# Side-chain swaps in a nanobody against a Streptomyces Beta-Ig-H3/fasciclin protein

A surface built largely from beta strands poses a mixed chemical problem. A binder must cover nonpolar side chains while finding partners for the polar groups it takes away from water. Here that surface belongs to a Beta-Ig-H3/fasciclin protein from Streptomyces, and the binder is a nanobody.

Target sequence: MLTLARLARLGLAVGAAAVLAAGLSTSAQAATGALRYFSISGQEFRITNPSDNVCINLQVRPDLIANQTDKTMSVYSGADCTAFVLNLEPGRSVAHIGGPRSVRFIG

Starting nanobody: QVQLQESGGGLVQPGGSLRLSCAASGFTISDYYMSWVRQAPGEGREWVSDIYVRYNARFYADSVKGRFTIARDNVKNTLYLLMDSLKSDDTAVYYCARPPRTYRSGASNYDHWGQGTQVTVSS

A model of the two together, with the target as the first chain:
Amino acid sequence: MLTLARLARLGLAVGAAAVLAAGLSTSAQAATGALRYFSISGQEFRITNPSDNVCINLQVRPDLIANQTDKTMSVYSGADCTAFVLNLEPGRSVAHIGGPRSVRFIG
Amino acid sequence: QVQLQESGGGLVQPGGSLRLSCAASGFTISDYYMSWVRQAPGEGREWVSDIYVRYNARFYADSVKGRFTIARDNVKNTLYLLMDSLKSDDTAVYYCARPPRTYRSGASNYDHWGQGTQVTVSS
Repeated sequence: MLTLARLARLGLAVGAAAVLAAGLSTSAQAATGALRYFSISGQEFRITNPSDNVCINLQVRPDLIANQTDKTMSVYSGADCTAFVLNLEPGRSVAHIGGPRSVRFIG
Repeated sequence: QVQLQESGGGLVQPGGSLRLSCAASGFTISDYYMSWVRQAPGEGREWVSDIYVRYNARFYADSVKGRFTIARDNVKNTLYLLMDSLKSDDTAVYYCARPPRTYRSGASNYDHWGQGTQVTVSS
């Protein structure tokens, strides 16, 4: 019991961790294009090629937010991707949804 | 009281250009998305373009990108669609439409429609 089976599980855990680490490194991708958002004063903010699968906190609460990237963007009213509002497909925009605080691109 | 009146349609040869106008009354376009939507004979309505007028934020269907330009004149309260490199597939009635205040661009829900203007591209 303590001999081969435990060593095999330890070996599998190490191998699985290495695979997961490699998978994590390969999942650090970016959307292609731009996230654009506009404050109520009309100032434009832009993030080019935003990272996917990570939460992005916006610099301001926008009046309009536009997904001009190739990936779907989840939009949240709270910081740190809390309080889901909607998914915004590539090429779409939305306005007057209460000033979202954060987004996540789905990779 | 809200009215949208399109004009500028007509017959044009392939490769030609047209400018459509939409005069709005009863509201100020700068507070809204404004949209162009088209309908070919026997087909459903197809979203063409949106503009969020206040920020001049413009969006286009893939079928018209690089050929069509949406524009506005806030003083005249008028929306435009500049169409270049017209193809026979662009033949349709073109409608100016106003989405609701809370709107996702390219959605199919609109509060108000114009009467439409016919664009015919003869091959």

Numbering is sequential along each chain and follows no antibody scheme. The target's site includes nonpolar Phe38 and Leu64, acidic Asp63 and Glu89, and a stretch from Arg92 to His96. All three binding loops of the nanobody, CDR1 to CDR3, reach it.

Each mutant is made from the working design, the best so far, and compared with it. All structures and binding effects are computed and would need confirming by experiment.

## Phe59Leu + Arg101Asp

The binder's Phe59, in CDR2, rests on the target's Ala66 and Ser93. Arg101, in CDR3, hydrogen-bonds through its backbone to the target's His96.

Predicted affinity declines, so the starting sequence remains the working design. The mutant has no reliable pose, and the effects of losing a ring and reversing a charge cannot be separated.

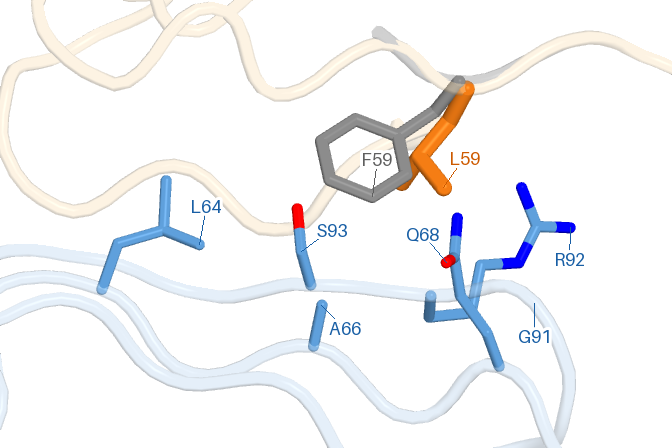
Phe59Leu is overlaid on the earlier pose near target Ala66, Arg92 and Ser93, with the old side chain gray, the new one orange and target residues blue. Each close-up shows one of several predicted models, with close polar atoms joined by dashes; a bond that most other predictions lack is treated as absent in the text.

## Arg101Leu

This swap changes only Arg101, whose backbone bonds to the target's His96.

It yields a binder predicted to match the working design and is not kept. Leucine grazes the target's Ala95 and His96, and the binder's Tyr33 loses its bond to the target's Val94 backbone. The positive charge appears dispensable.

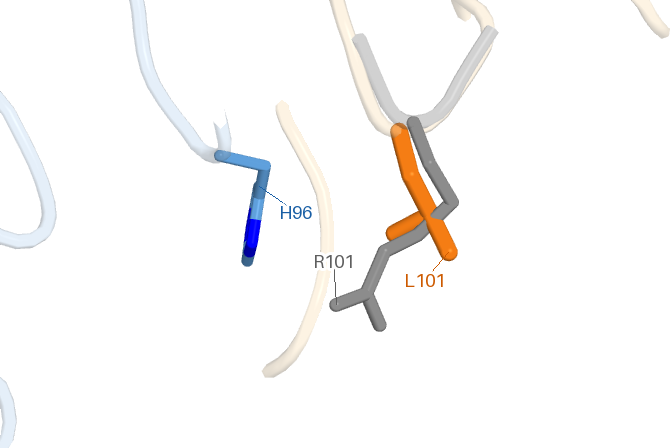
Arg101Leu is shown beside target His96.

## Thr102Gln

In CDR3, the Thr102 side chain hydrogen-bonds to the backbone of the target's His96.

Against the working design, modelled binding is a tie, and threonine stays. Glutamine keeps the bond and leans on His96, while the binder's Arg101 loses its backbone bond there. Another polar side chain can apparently do this job.

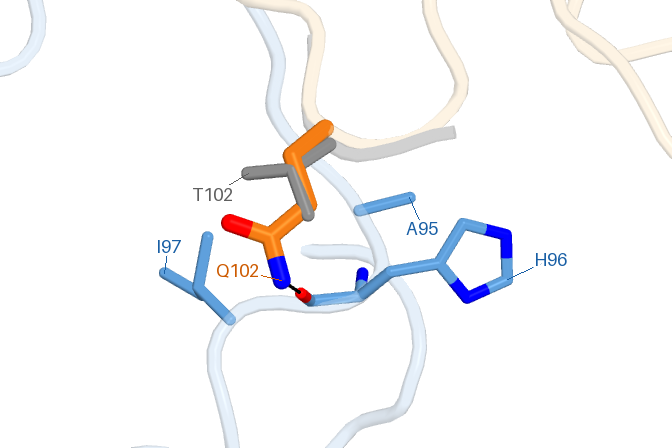
Thr102Gln is shown with target Ala95, His96 and Ile97.

## Ser108Gly

The binder's Ser108 lies in CDR3 and has no lasting contact with the target.

Predicted affinity improves greatly, and this mutant becomes the working design. Glycine makes no lasting contact either, so contacts do not explain the gain. Its backbone freedom may help the loop adopt a suitable shape.

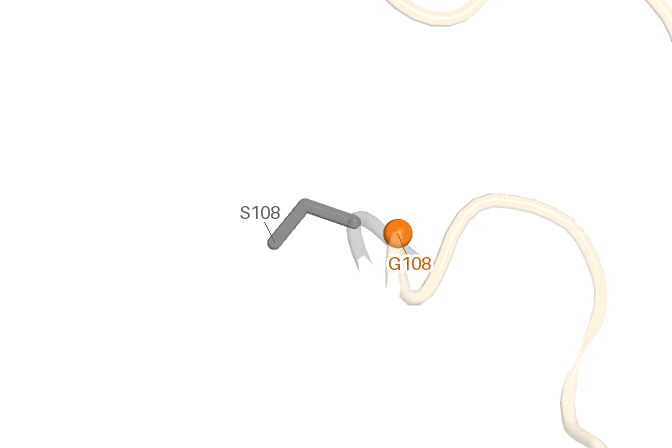
Ser108Gly is shown with no target residue close enough to draw.

## Arg58Pro

In CDR2, Arg58 only brushes the target's Gln68.

Proline here yields a binder predicted to be looser, and the swap is dropped. The faint contact persists, leaving the decline unexplained, though proline's rigid backbone may sit awkwardly in this version of the loop.

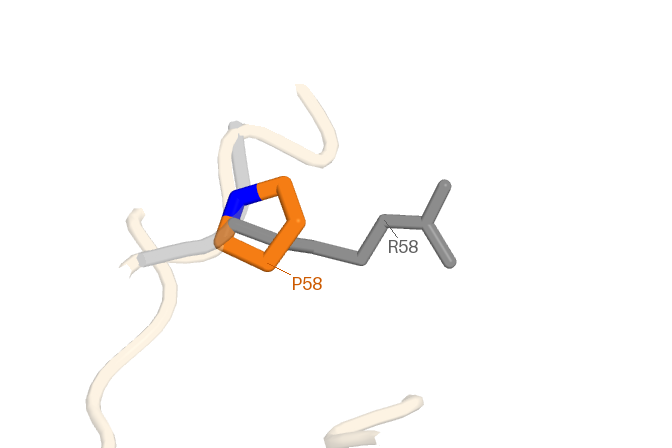
Arg58Pro is shown with no target residue in drawing range.

## Arg104Val

In CDR3, Arg104 lies against the target's Leu88 and forms a salt bridge with its Glu89.

The computed comparison with the working design is even, so arginine stays. Valine settles against the target's Val94 instead, suggesting that a nonpolar contact can make up for the lost charge pair.

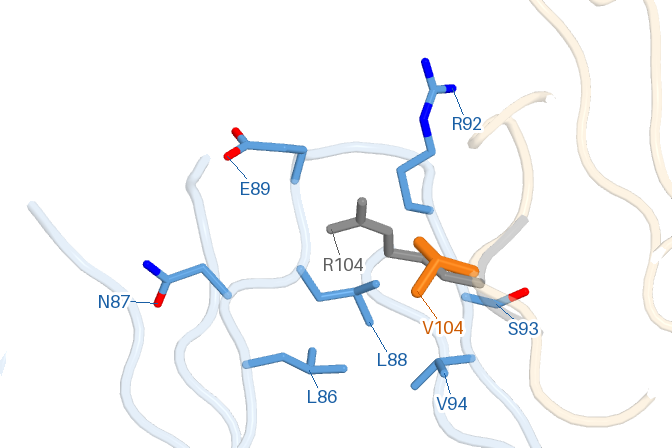
Arg104Val is shown with target Leu88, Glu89 and Val94.

## Tyr55Glu

Tyr55, in CDR2, covers the target's Phe38, Gly42, Asp63 and Leu64, and hydrogen-bonds to Asp63.

Predicted affinity falls steeply, and the swap is rejected. No dependable pose emerges, but removing the ring and placing a negative charge near the target's Asp63 are both plausible costs.

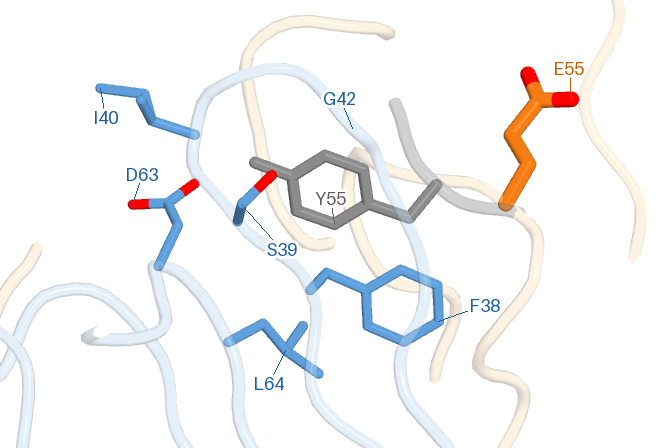
Tyr55Glu is overlaid on the earlier pose near target Phe38, Asp63 and Leu64.

## Thr102Pro + Tyr103Phe

The binder's Thr102 bonds to the target's His96 backbone, while its CDR3 neighbor Tyr103 pairs backbone to backbone with the target's Ala95.

Together the swaps yield a far looser binder in the prediction, and neither is kept. The pose is uncertain. Proline could distort the paired backbone, but the loss of tyrosine's hydroxyl may also matter.

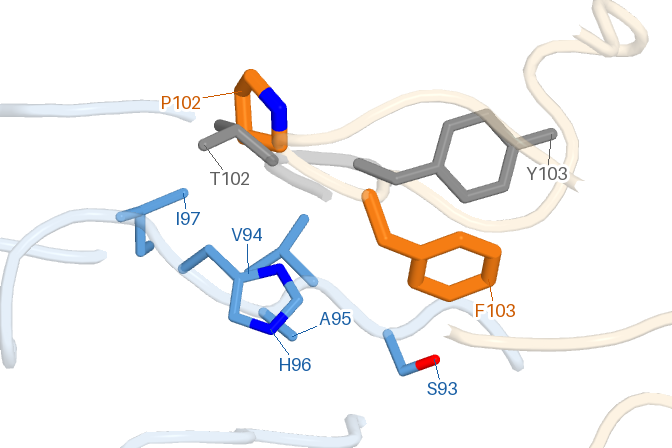
Thr102Pro + Tyr103Phe is shown along target Ser93 to Ile97.

## Arg104Ser

Serine replaces the binder's Arg104, which contacts the target's Leu88 and Glu89.

Modelled binding strongly favors the working design, which stands. Serine only skims the target's Leu88 and Arg92 to Val94. The binder's Tyr103 loses its backbone bond to target Ala95, and its Tyr33 leaves target Leu64. Since arginine and valine both serve, this position probably needs enough hydrocarbon to lean on the target.

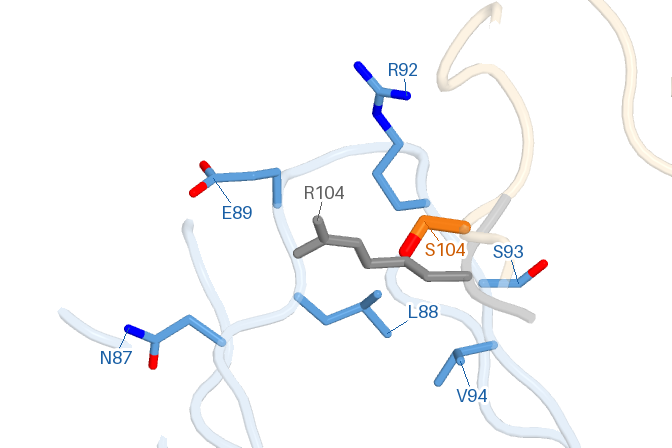
Arg104Ser is shown with target Leu88, Glu89 and Val94.

## Thr102Gly

This swap removes the binder side chain that bonds to the target's His96 backbone.

Predicted affinity drops sharply, and threonine is retained. Glycine has no stable contact, the binder's Arg101 loses its bond to His96, and its Tyr33 lifts off the target's Leu64 and Ala95. A new backbone bond from binder Arg58 to target Arg36 does not compensate. Threonine or glutamine likely anchors the loop and steadies its neighbors.

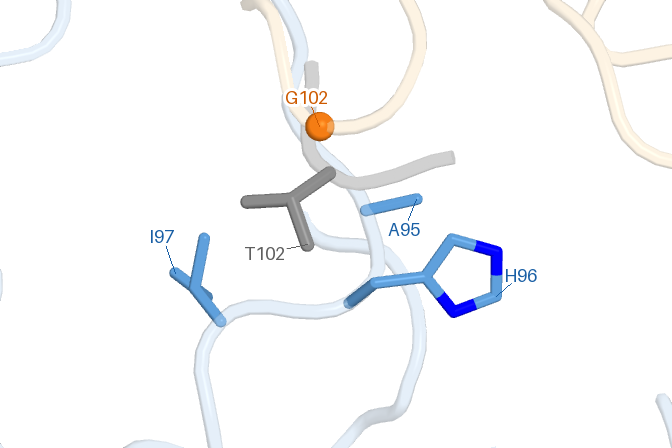
Thr102Gly is shown with target Ala95, His96 and Ile97.

## Ile29Phe + Ala57Leu

Ile29, in CDR1, has no persistent target contact. Ala57, in CDR2, touches the target's Phe38.

The pair yields a binder predicted to be tighter, and both swaps enter the working design. Phe29 stays off the target, while Leu57 reaches both target Phe38 and Leu64. The binder's Thr102 gains packing against target His96, and its Phe59 leaves target Ala66 and Gln68. Fuller coverage of the nonpolar patch is a plausible reason, though neither swap is tested alone.

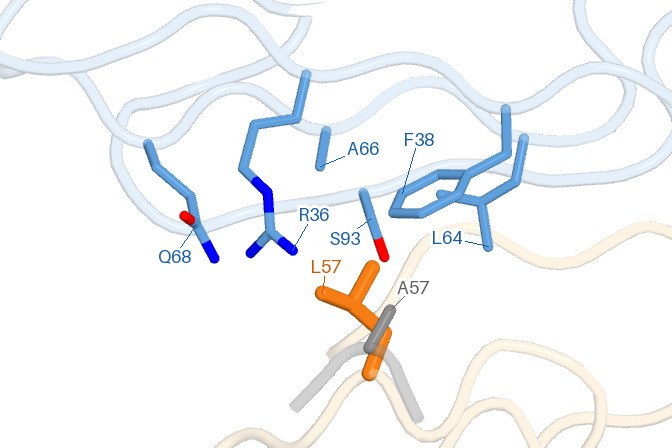
Ala57Leu is shown with target Phe38, Leu64 and Ala66.

## Leu57His + Tyr103Arg

The binder's Leu57 spans target Phe38 and Leu64, and its Tyr103 pairs with the target's Ala95 backbone.

The working design holds a large predicted advantage and is unchanged. The mutant cannot be placed reliably. A polar histidine on the nonpolar patch, a new charge in CDR3, or both could be responsible.

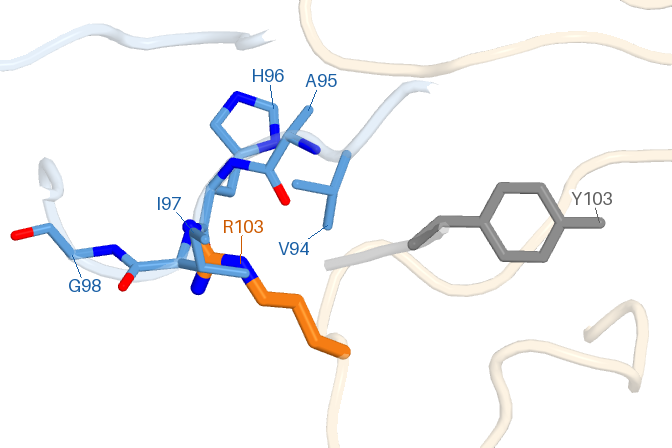
Tyr103Arg is overlaid on the earlier pose near target Val94 to Gly98.

## Tyr55Phe

Besides its ring contacts, the binder's Tyr55 now hydrogen-bonds to the target's Asp63 and the backbone of its Ser39.

Computed affinity declines, so tyrosine stays. Phenylalanine still covers target Phe38, Gly42 and Leu64 but makes neither bond. The penalty is smaller than with glutamate, suggesting that ring and hydroxyl both contribute.

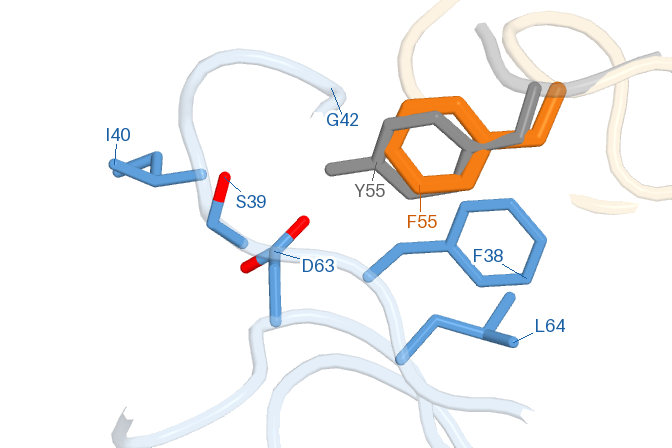
Tyr55Phe is shown with target Phe38, Ser39, Asp63 and Leu64.

## Asp31Gly + Arg104Val

Asp31, in CDR1, grazes the target's His96. The binder's Arg104 now lies on target Leu88 and Val94, bonds to the Asn87 backbone and pairs with Glu89.

These swaps yield tighter predicted binding, and both are carried forward. Gly31 still grazes His96, Val104 rests on Val94, and the binder's Arg54 gains a bond to the target's Ile40 backbone. Arg104Val alone ties in an earlier mutant, which points toward Asp31Gly, but the changed background leaves the credit uncertain.

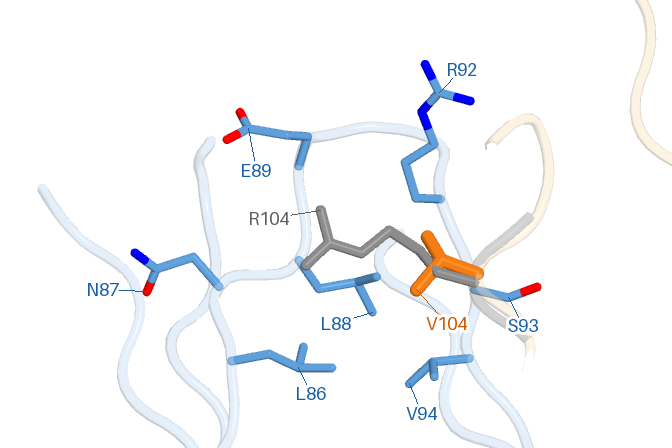
Arg104Val is shown among target Asn87, Leu88, Glu89 and Val94.

## Arg58Pro beside Leu57

The binder's Arg58 now has no sustained contact with the target.

Modelled binding favors the mutant, which becomes the working design. Proline also stays clear, but other contacts shift. The binder's Tyr33 and Arg54 gain bonds to the backbones of target Ser93 and Ser41, respectively, and its Phe59 moves from target Ser93 to Gly91. Binder Tyr55 loses packing against target Asp63, and binder Ser105 loses a bond to Ser93. The same swap has now gone both ways, so proline's effect probably depends on its surroundings, perhaps the adjacent leucine.

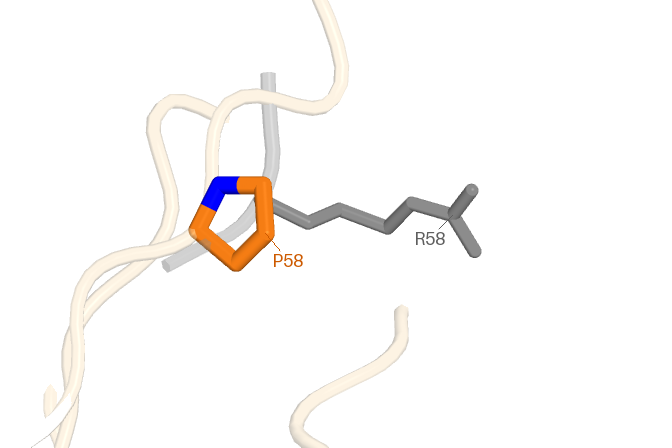
Arg58Pro is shown with no target residue near enough to appear.

## Tyr33Phe

In CDR1, Tyr33 rests on the target's Ala95 and hydrogen-bonds to its Ser93 side chain and its Ser93 and Val94 backbone.

Predicted affinity is about level with the working design, and the swap is not kept. Phenylalanine lies against target Ser93 and Ala95, which may offset the missing hydroxyl. Binder Leu57 shifts from target Phe38 to Ala66, and binder Tyr55 loses its bonds to target Ser39 and Asp63, a caution against treating those bonds as essential.

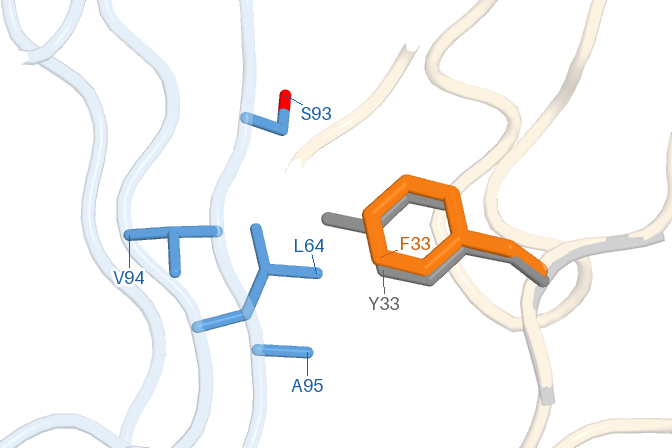
Tyr33Phe is shown with target Leu64, Ser93, Val94 and Ala95.

## The resulting design

The best design of the series carries Ile29Phe + Asp31Gly + Ala57Leu + Arg58Pro + Arg104Val + Ser108Gly. It is predicted to bind far better than the start, with a confidently modelled interface.

Final sequence: QVQLQESGGGLVQPGGSLRLSCAASGFTFSGYYMSWVRQAPGEGREWVSDIYVRYNLPFYADSVKGRFTIARDNVKNTLYLLMDSLKSDDTAVYYCARPPRTYVSGAGNYDHWGQGTQVTVSS

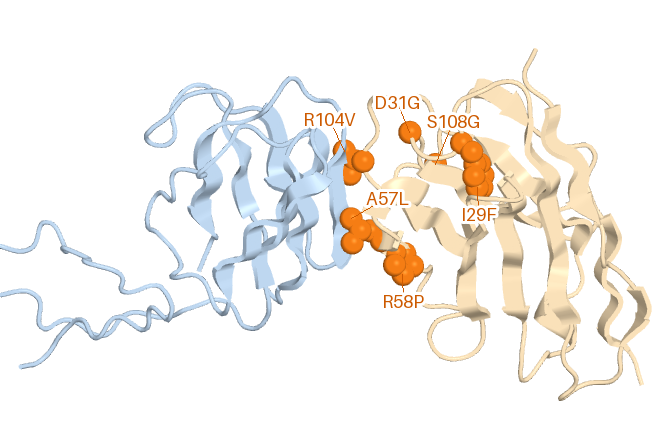
The final complex is shown with the target pale blue, the binder pale orange and the side chains that differ from the start as orange spheres.

## What this target wants

The predictions favor nonpolar cover over the target's Phe38 and Leu64, supplied by the binder's Tyr55 and Leu57, with tyrosine preferred to phenylalanine at 55. The binder's Tyr52, never varied, links target Leu64 to Ala95 and His96, and its Phe59 covers target Gly91 and Arg92. Either tyrosine or phenylalanine serves at binder position 33.

Along the target's Arg92 to His96, they favor backbone hydrogen bonds from binder positions 101, 103 and 105, supported by a hydrogen-bonding side chain at 102 and some hydrocarbon bulk at 104, where a salt bridge is optional. Away from direct contact, they favor glycine at binder position 108, and proline at 58 only in the later background that includes Phe29, Gly31, Leu57 and Val104.

In the binder, they argue against glutamate at 55, glycine at 102 and serine at 104. Phe59Leu + Arg101Asp, Thr102Pro + Tyr103Phe and Leu57His + Tyr103Arg are also disfavored, though only as pairs.